Our target is a bacterial DUF86 domain-containing protein: MREKVKDKGRLEHILQACNDLLASKDKYTFDAVKDDPIIFYGFVKLAEIIGEASYMLTKEFRAKHTEIPWEQMIGLRHVLVHGYYTIKPKQLWNIIEKDIPVLMPQIKQLLDSEKFTEE

We start from this antibody Fv, with its heavy chain (HC) and light chain (LC) each numbered sequentially: VH: EVQLVQSGAEVKKPGESLKISCKGSGYNFTGSFIGWVRQMPGKGLEWMGIIFPAYDIIRYSPSFQGQVTISADKSITTAYLQWSSLKASDTAMYYCARLNLIGGGFAYDLWGQGTLVTVSS VL: DIVMTQTPLSSPVTLGQPASISCRSSQSLVDDDGHTRLSWLQQRPGQPPRLLIYEVSNRASGVPDRFSGSGAGTDFTLKISRVEAEDVGVYYCMQTQYAPFTFGGGTKVEIK

Folding the sequences together gives this model.
């Protein structure tokens, strides 16, 4: 029961990270991201936030909304957190370009339509 | 049924190429990772590398970097291990295994039946 | 690379008696998120490996309760409280905390 109270906040973190990624993608070229490790790691961190928040959602909530690829985002975080995977800047850029525009409206719809227990 | 089914045994000569397969079924293939493990005759297990098929993100063990190629085709839920030029020392059993989220972390919770590769002149 | 050292290499056991297998890692397997990704695998003769224990002490689905895992940091133990004929095989510890993922050398459990 208490874990369900936190699901809304976790979705809000995902939505904010999606917004930040898309805004940053509009602001920077791929070459700027590729050539500046500070900018690149900013994109990495935002993607990690999405995966961490997805993991921290209740299993009940994730099972209710299987249209969203929770495990794929959790797996991406696993890759990013463990530095032994070599993710190329272009791979991350393509993930953001392809997946975040789809994910963001899905998360917004959940926040608008689901009933959450207040904290 | 949740399973990994590998391609059949192979008998090859040194210098030949080979691509073996591992087909996952009954689960969300892009929600998990596929690792490859070698077992030489009478020996223990050796981790060769891993792929995240959702995004084609690959990590090789340093011992196998440049020796093999790991790939996947998510449209047919299949991972691959391939050699461009086999050596007699590649004679071994090769397993694929799913690294999956269970409890608080990832573990190899599902194993293929193995593919025996024999390389001899 | 993290070296995983198993002892004993061979464990002949009388049916119904306990077996204990030790695994030591060359580095601590605890990370900042508090997870210890140490697993135990069983490989019966002629079969692929099978997950027995994950995260040090959690039994995988369908694993009998005579199998238990324990340990922390660098020292880990698999125990079989009463060895049965079906428990014959080779047991491996494996760490999936840091790449490259590494296995112990294996412990052969056999009936004497």
């Amino acid at each position: 029961m208490r874990e369900k109270v936190k699901d809304k906040g976790r979705l809000e973190h995902i939505l904010q990270a999606c917004n930040d990624l898309l805004a940053s993608k509009d602001k920077y070229t791929f070459d700027a991201v590729k050539d500046d490790p500070i900018i690149f790691y900013g994109f990495v961190k935002l993607a990690e936030i999405i995966g961490e928040a997805s993991y921290m959602l209740t299993k009940e909530f994730r099972a209710k909304h299987t249209e969203i690829p929770w495990e794929q985002m959790i797996g991406l975080r696993h890759v990013l957190v463990h530095g032994y995977y070599t993710i190329k800047p272009k791979q991350l850029w393509n993930i953001i370009e392809k997946d975040i525009p789809v994910l963001m409206p899905q998360i917004k719809q959940l926040l608008d339509s689901e009933k959450f227990t207040e904290e | 049924e949740v399973q990994l089914v590998q391609s059949g045994a192979e008998v090859k000569k040194p210098g030949e190429s080979l691509k073996i397969s591992c087909k996952g079924s009954g689960y969300n293939f892009t929600g998990s990772f596929i690792g490859w493990v070698r077992q030489m005759p009478g020996k223990g297990l050796e981790w060769m590398g891993i792929i995240f098929p959702a995004y084609d993100i690959i990590r090789y063990s340093p011992s196998f970097q440049g020796q093999v190629t790991i790939s996947a085709d998510k449209s047919i839920t299949t991972a691959y291990l391939q050699w461009s030029s086999l050596k007699a020392s590649d004679t071994a059993m090769y397993y694929c295994a799913r690294l999956n989220l269970i409890g608080g972390g990832f573990a190899y919770d599902l194993w293929g039946q193995g593919t025996l590769v024999t390389v001899s002149s | 690379d993290i070296v995983m050292t198993q002892t004993p290499l061979s464990s002949p056991v009388t049916l119904g008696q306990p077996a204990s297998i030790s695994c030591r890692s060359s580095q601590s397997l605890v990370d900042d998120d508090g997870h210890t990704r140490l697993s135990w695998l069983q490989q019966r003769p002629g079969q692929p490996p099978r997950l027995l224990i994950y995260e040090v002490s959690n039994r995988a689905s369908g694993v009998p309760d005579r199998f238990s895992g324990s340990g922390a940091g660098t020292d880990f133990t698999l125990k079989i409280s009463r060895v049965e004929a079906e428990d014959v095989g080779v047991y491996y510890c494996m760490q999936t905390q840091y790449a490259p993922f590494t296995f112990g050398g294996g412990t052969k459990v056999e009936i004497k």

Every structure and binding outcome here comes from a model, and none has been measured.

Here's what our first round, F to W at HC position 33 with G to N at HC position 104, does to this binder: it sharply lowers predicted affinity. HC F33 rests against the target's G75, H78, V79 and Y85, while HC G104 only grazes target Y55. The variant can't be placed reliably on the target. Tryptophan may be too bulky there, but we can't separate the two changes.

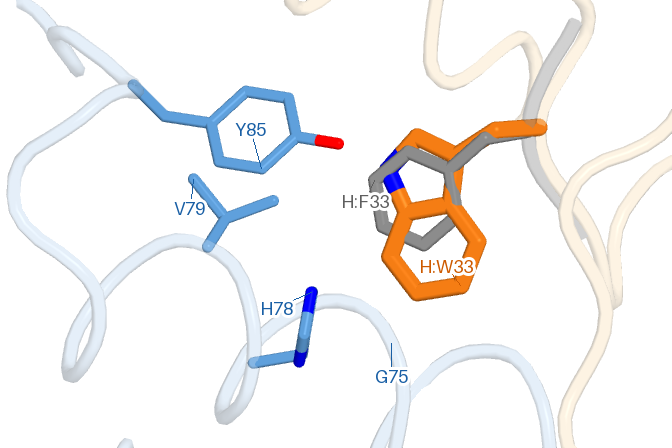
F to W at HC position 33 beside target G75, H78, V79 and Y85, with the old side chain gray, the new one orange and the target's residues blue. Only one of the repeated predictions is pictured each time, with dashes for its possible hydrogen bonds; the text goes by what most predictions agree on, which may be fewer bonds.

Round two is the variant with F to T at HC position 52 and A to T at LC position 99: we drop it, as it's predicted to bind far worse. HC F52 lies across target Q72, G75 and L76, and LC A99 meets target Y84. No dependable complex emerges. Glycine leaves a flat patch on a helix, and I suspect threonine can't cover it as a ring does.

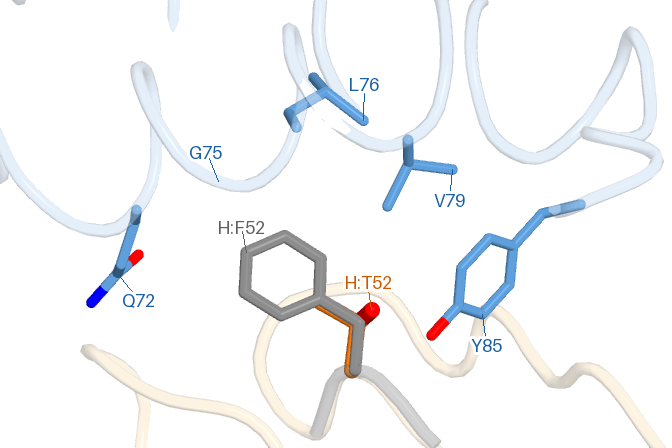
F to T at HC position 52, beside target Q72, G75 and L76.

In round three, G to S at HC position 31 with L to F at HC position 101 probably leaves the binder holding on far less tightly, by the model's estimate. HC residue 31 still brushes target E71 and Q72, HC residue 101 still meets target Y55 and I74, and HC T30 even gains a hydrogen bond to target Q72. The contacts don't explain this loss.

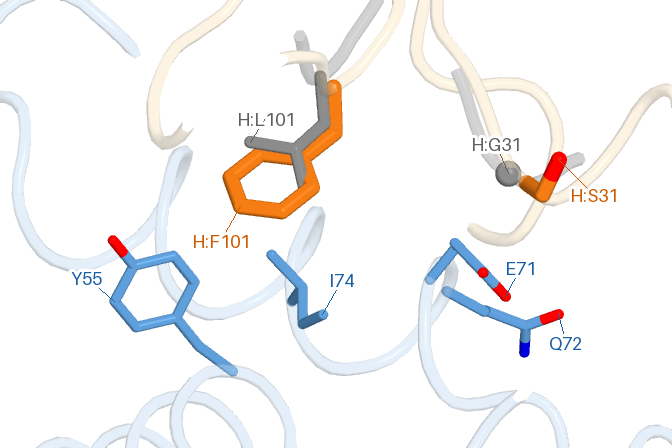
L to F at HC position 101 and G to S at HC position 31, with target Y55, E71, Q72 and I74.

For round four, introduce F to Y at HC position 52 and L to F at HC position 101, and what you get is a predicted decline in binding. The tyrosine hydrogen-bonds to the backbone of target Q72, keeps G75 and trades L76 for V79, while HC F101 has the same partners as the leucine. Perhaps the new bond doesn't repay the cost of burying a hydroxyl.

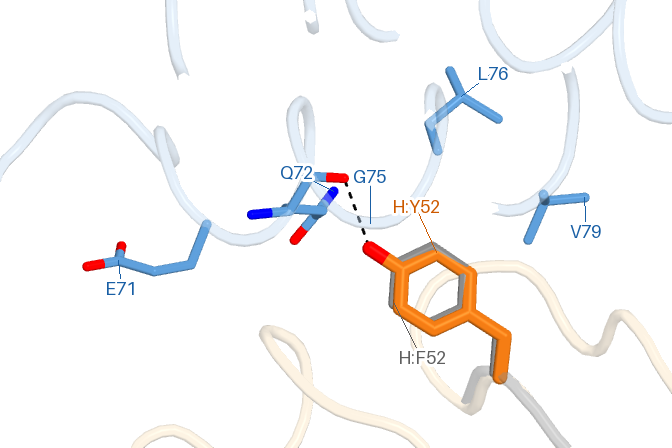
F to Y at HC position 52, beside target Q72, G75, L76 and V79.

Round five brings I to L at HC position 58 and G to S at HC position 104. Benchmarked against the best design so far, still our starting antibody, it ranks about equally for predicted binding. HC residue 58 loses a faint touch on target T86, and HC residue 104 keeps one on target Y55, so little seems to be at stake.

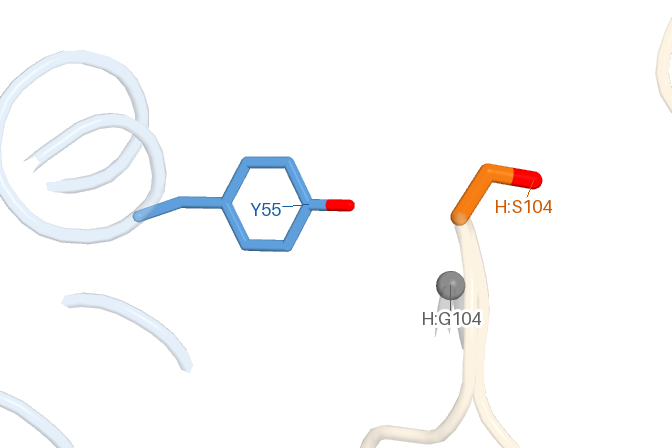
G to S at HC position 104, near target Y55.

If the binder undergoes F to D at HC position 52, as in round six, its complex is expected to form far less readily. The ring that covers target Q72, G75 and L76 is gone, and the model settles on no convincing arrangement. This change comes alone, so we can assign the blame. A short, charged side chain presumably suits that largely nonpolar patch poorly.

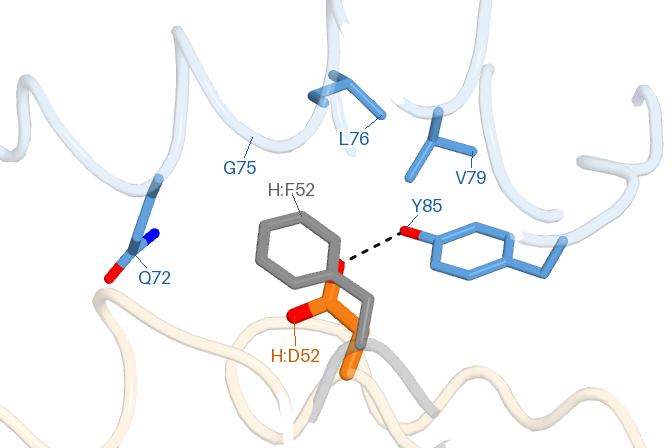
F to D at HC position 52, beside target Q72, G75 and L76.

Here's what round seven, I to D at HC position 102 with G to N at HC position 104, does: it raises predicted affinity, and we carry both forward. In the third HC binding loop, I102 has no lasting partner, but D102 forms salt bridges with target R2 and R62. HC residue 104 loses its light touch on target Y55. Meanwhile, HC N28 gains a hydrogen bond to target E71, and HC L101 exchanges target Y55 for H78. Charge pairing is the likeliest explanation, though the aspartate isn't tested alone.

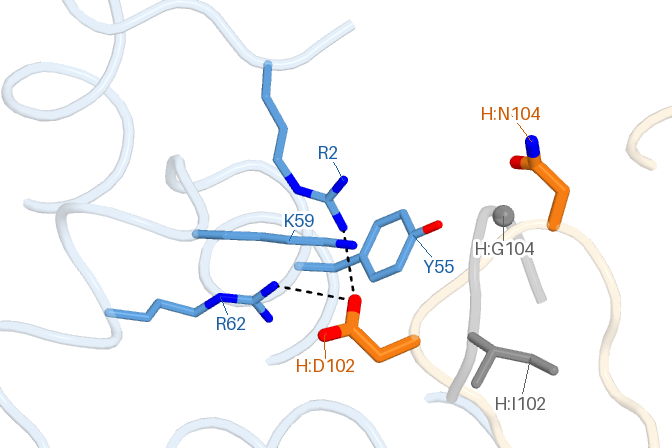
I to D at HC position 102 and G to N at HC position 104, with target R2, Y55, K59 and R62.

Round eight is the variant with P to V at HC position 53: a keeper, predicted to bind better. Neither residue stays in contact with the target, but next door, HC F52 picks up contacts with target L76 and V79. Removing the rigid proline may let the second HC binding loop seat that ring better.

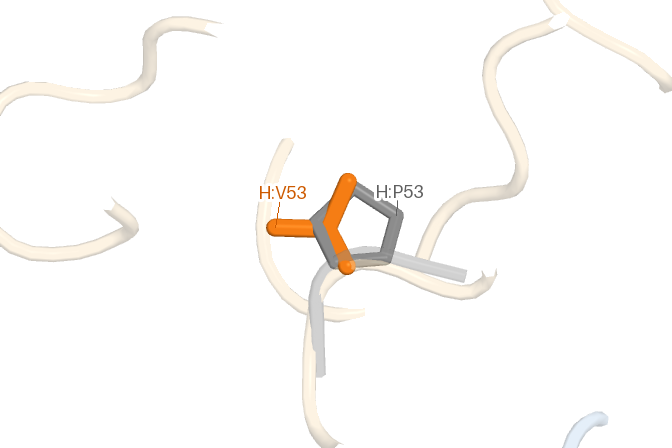
P to V at HC position 53, with no target residue close enough to draw.

In round nine, G to E at HC position 31 with I to V at HC position 50 probably leaves the binder with a weaker predicted grip. Where glycine skims the target, glutamate presses against its P69, E71 and Q72, hydrogen-bonding to the backbone of the latter two. But that puts a negative charge near target E71, which loses its bond to HC N28. The shorter HC V50 also hardly reaches target Y85, which isoleucine leans on. Either change could be responsible.

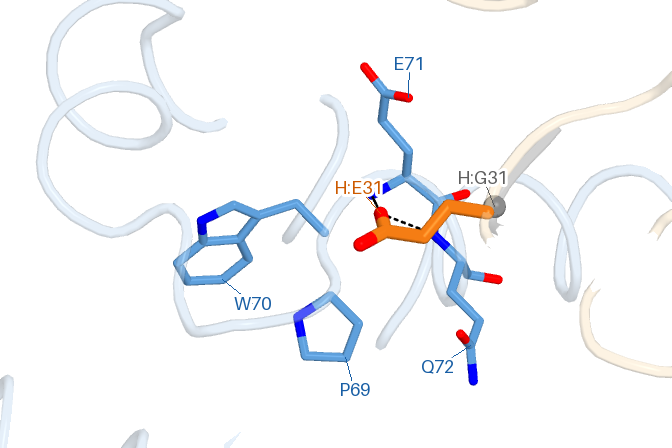
G to E at HC position 31, beside target P69, W70, E71 and Q72.

For round ten, introduce A to L at HC position 54 and Q to V at LC position 97, and you get a decline in computed binding. Leucine sits against target Q72 as alanine does, and LC residue 97 adds a glancing contact with target H82 to its faint one with Y84. Nothing there clearly accounts for the result.

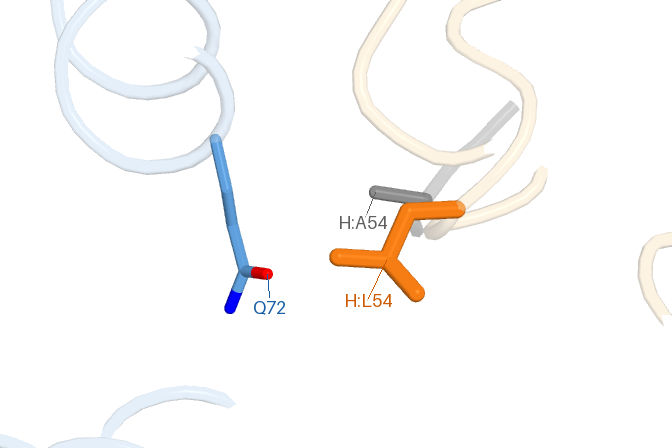
A to L at HC position 54, beside target Q72.

Round eleven pairs G to S at HC position 31 with F to L at HC position 33. Against the best design so far, it ranks far lower for predicted binding. Serine engages target E71 and Q72 more closely, but leucine keeps only target Y85, giving up G75, H78 and V79. HC N28 loses target E71 too, and HC I57 loses target V79. Leucine plausibly lacks the breadth to span both helix and loop.

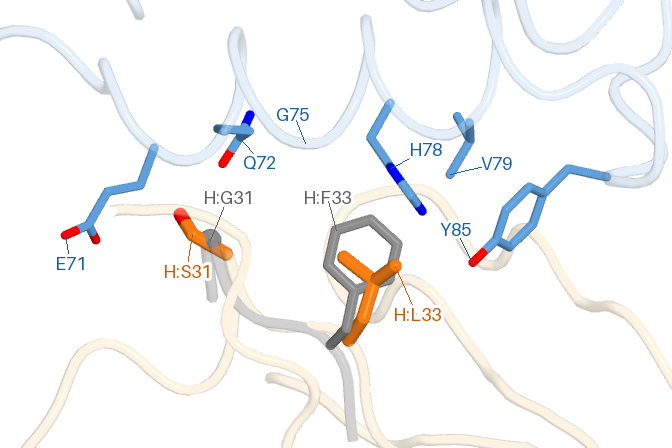
F to L at HC position 33 and G to S at HC position 31, with target E71, Q72, G75, H78, V79 and Y85.

If the binder takes N to T at HC position 28 and F to L at HC position 52, our twelfth round, the complex is predicted to form much less readily. Threonine loses the hydrogen bond to target E71, and leucine retains target G75 but not Q72, L76 or V79. Both losses may matter, and being hydrophobic seems insufficient at HC position 52.

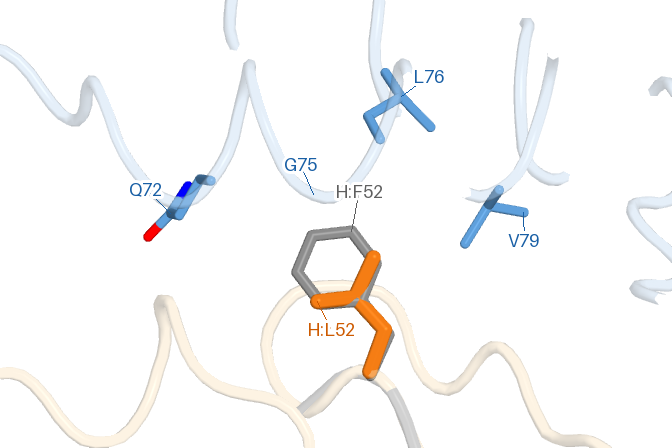
F to L at HC position 52, beside target Q72, G75, L76 and V79.

Here's what round thirteen, F to R at HC position 106 with P to D at LC position 100, does: it raises modelled affinity, so both stay. Arginine lies against target H78 as phenylalanine does, and adds a hydrogen bond to target H82. Its long stem and polar tip seem suited to those histidines. LC residue 100 has no persistent target contact before or after, though it could help indirectly.

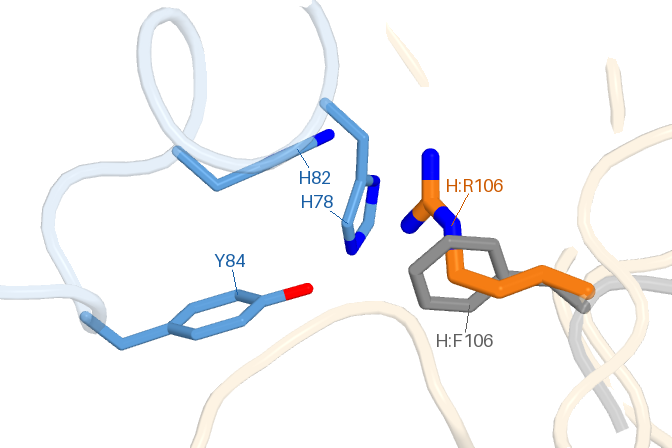
F to R at HC position 106, beside target H78, H82 and Y84.

Round fourteen is the variant with F to Y at HC position 52 and I to L at HC position 57: one to drop, with far worse predicted binding. Tyrosine still covers target G75, L76 and V79, and hydrogen-bonds to the backbone of target Q72 and L76. Leucine keeps target V79 and I87 but loses Y85. That loss or the buried hydroxyl might outweigh the added bonds.

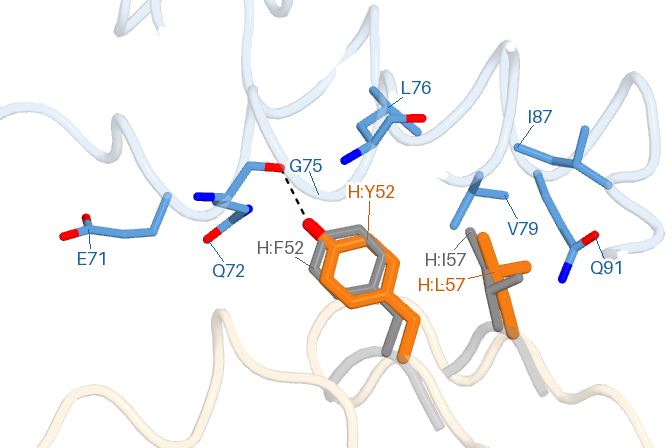
F to Y at HC position 52 and I to L at HC position 57, with target Q72, G75, L76, V79 and I87.

In round fifteen, A to T at HC position 54 with Y to F at HC position 55 probably leaves the binder less tightly bound, as modelled. HC residue 54 stays against target Q72. The new ring touches target Q72, M73, I95 and D99, but lacks tyrosine's hydrogen bonds to Q72 and D99. The missing hydroxyl is a likely cause, though threonine may contribute.

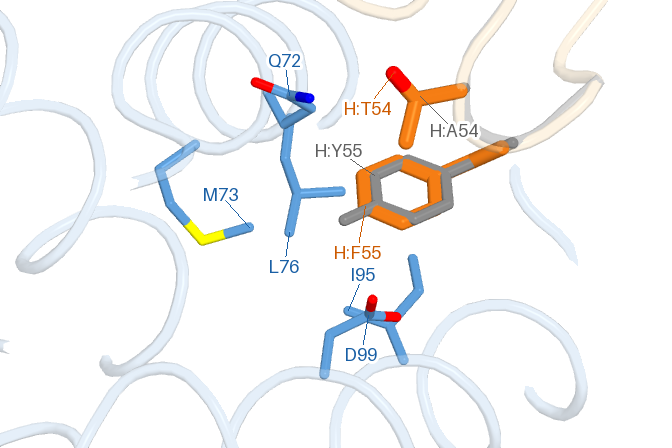
Y to F at HC position 55 and A to T at HC position 54, with target Q72, M73, I95 and D99.

So our best design overall comes from round thirteen. It carries HC V53, D102, N104 and R106 with LC D100, has a confidently modelled interface, and is predicted to bind far better than the start.

Here is its sequence: VH: EVQLVQSGAEVKKPGESLKISCKGSGYNFTGSFIGWVRQMPGKGLEWMGIIFVAYDIIRYSPSFQGQVTISADKSITTAYLQWSSLKASDTAMYYCARLNLDGNGRAYDLWGQGTLVTVSS VL: DIVMTQTPLSSPVTLGQPASISCRSSQSLVDDDGHTRLSWLQQRPGQPPRLLIYEVSNRASGVPDRFSGSGAGTDFTLKISRVEAEDVGVYYCMQTQYADFTFGGGTKVEIK

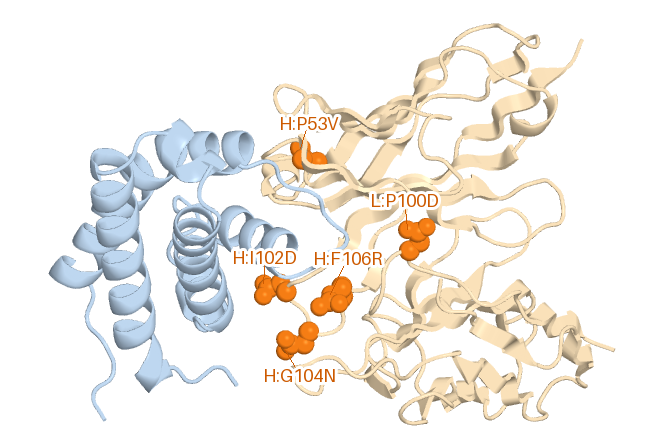
The whole final complex, with the target pale blue, the binder pale orange and the side chains that differ from the start as orange spheres.

What does this target want? The predictions favor phenylalanines at HC positions 33 and 52, covering the target helix around G75 and V79, with valine rather than proline at HC position 53. Around that core, they favor well-placed polar groups: HC D102 for target R2 and R62, HC R106 for target H78 and H82, HC Y55 for target Q72 and D99, and HC N28 for target E71. The target loop bearing Y84 and Y85 is held by nonpolar HC I50, HC I57, LC A99 and LC F101, and by HC R59, which hydrogen-bonds to its backbone.

As for what to avoid, the clearest case is aspartate at HC position 52. The other warnings come from paired changes, so hold them more loosely. The predictions disfavor the other replacements tried for either central ring, larger residues at HC positions 31 and 54, and phenylalanine at HC position 55 or 101. And be wary of chasing hydrogen bonds at the expense of existing packing, because several variants gain one and are still predicted to bind worse.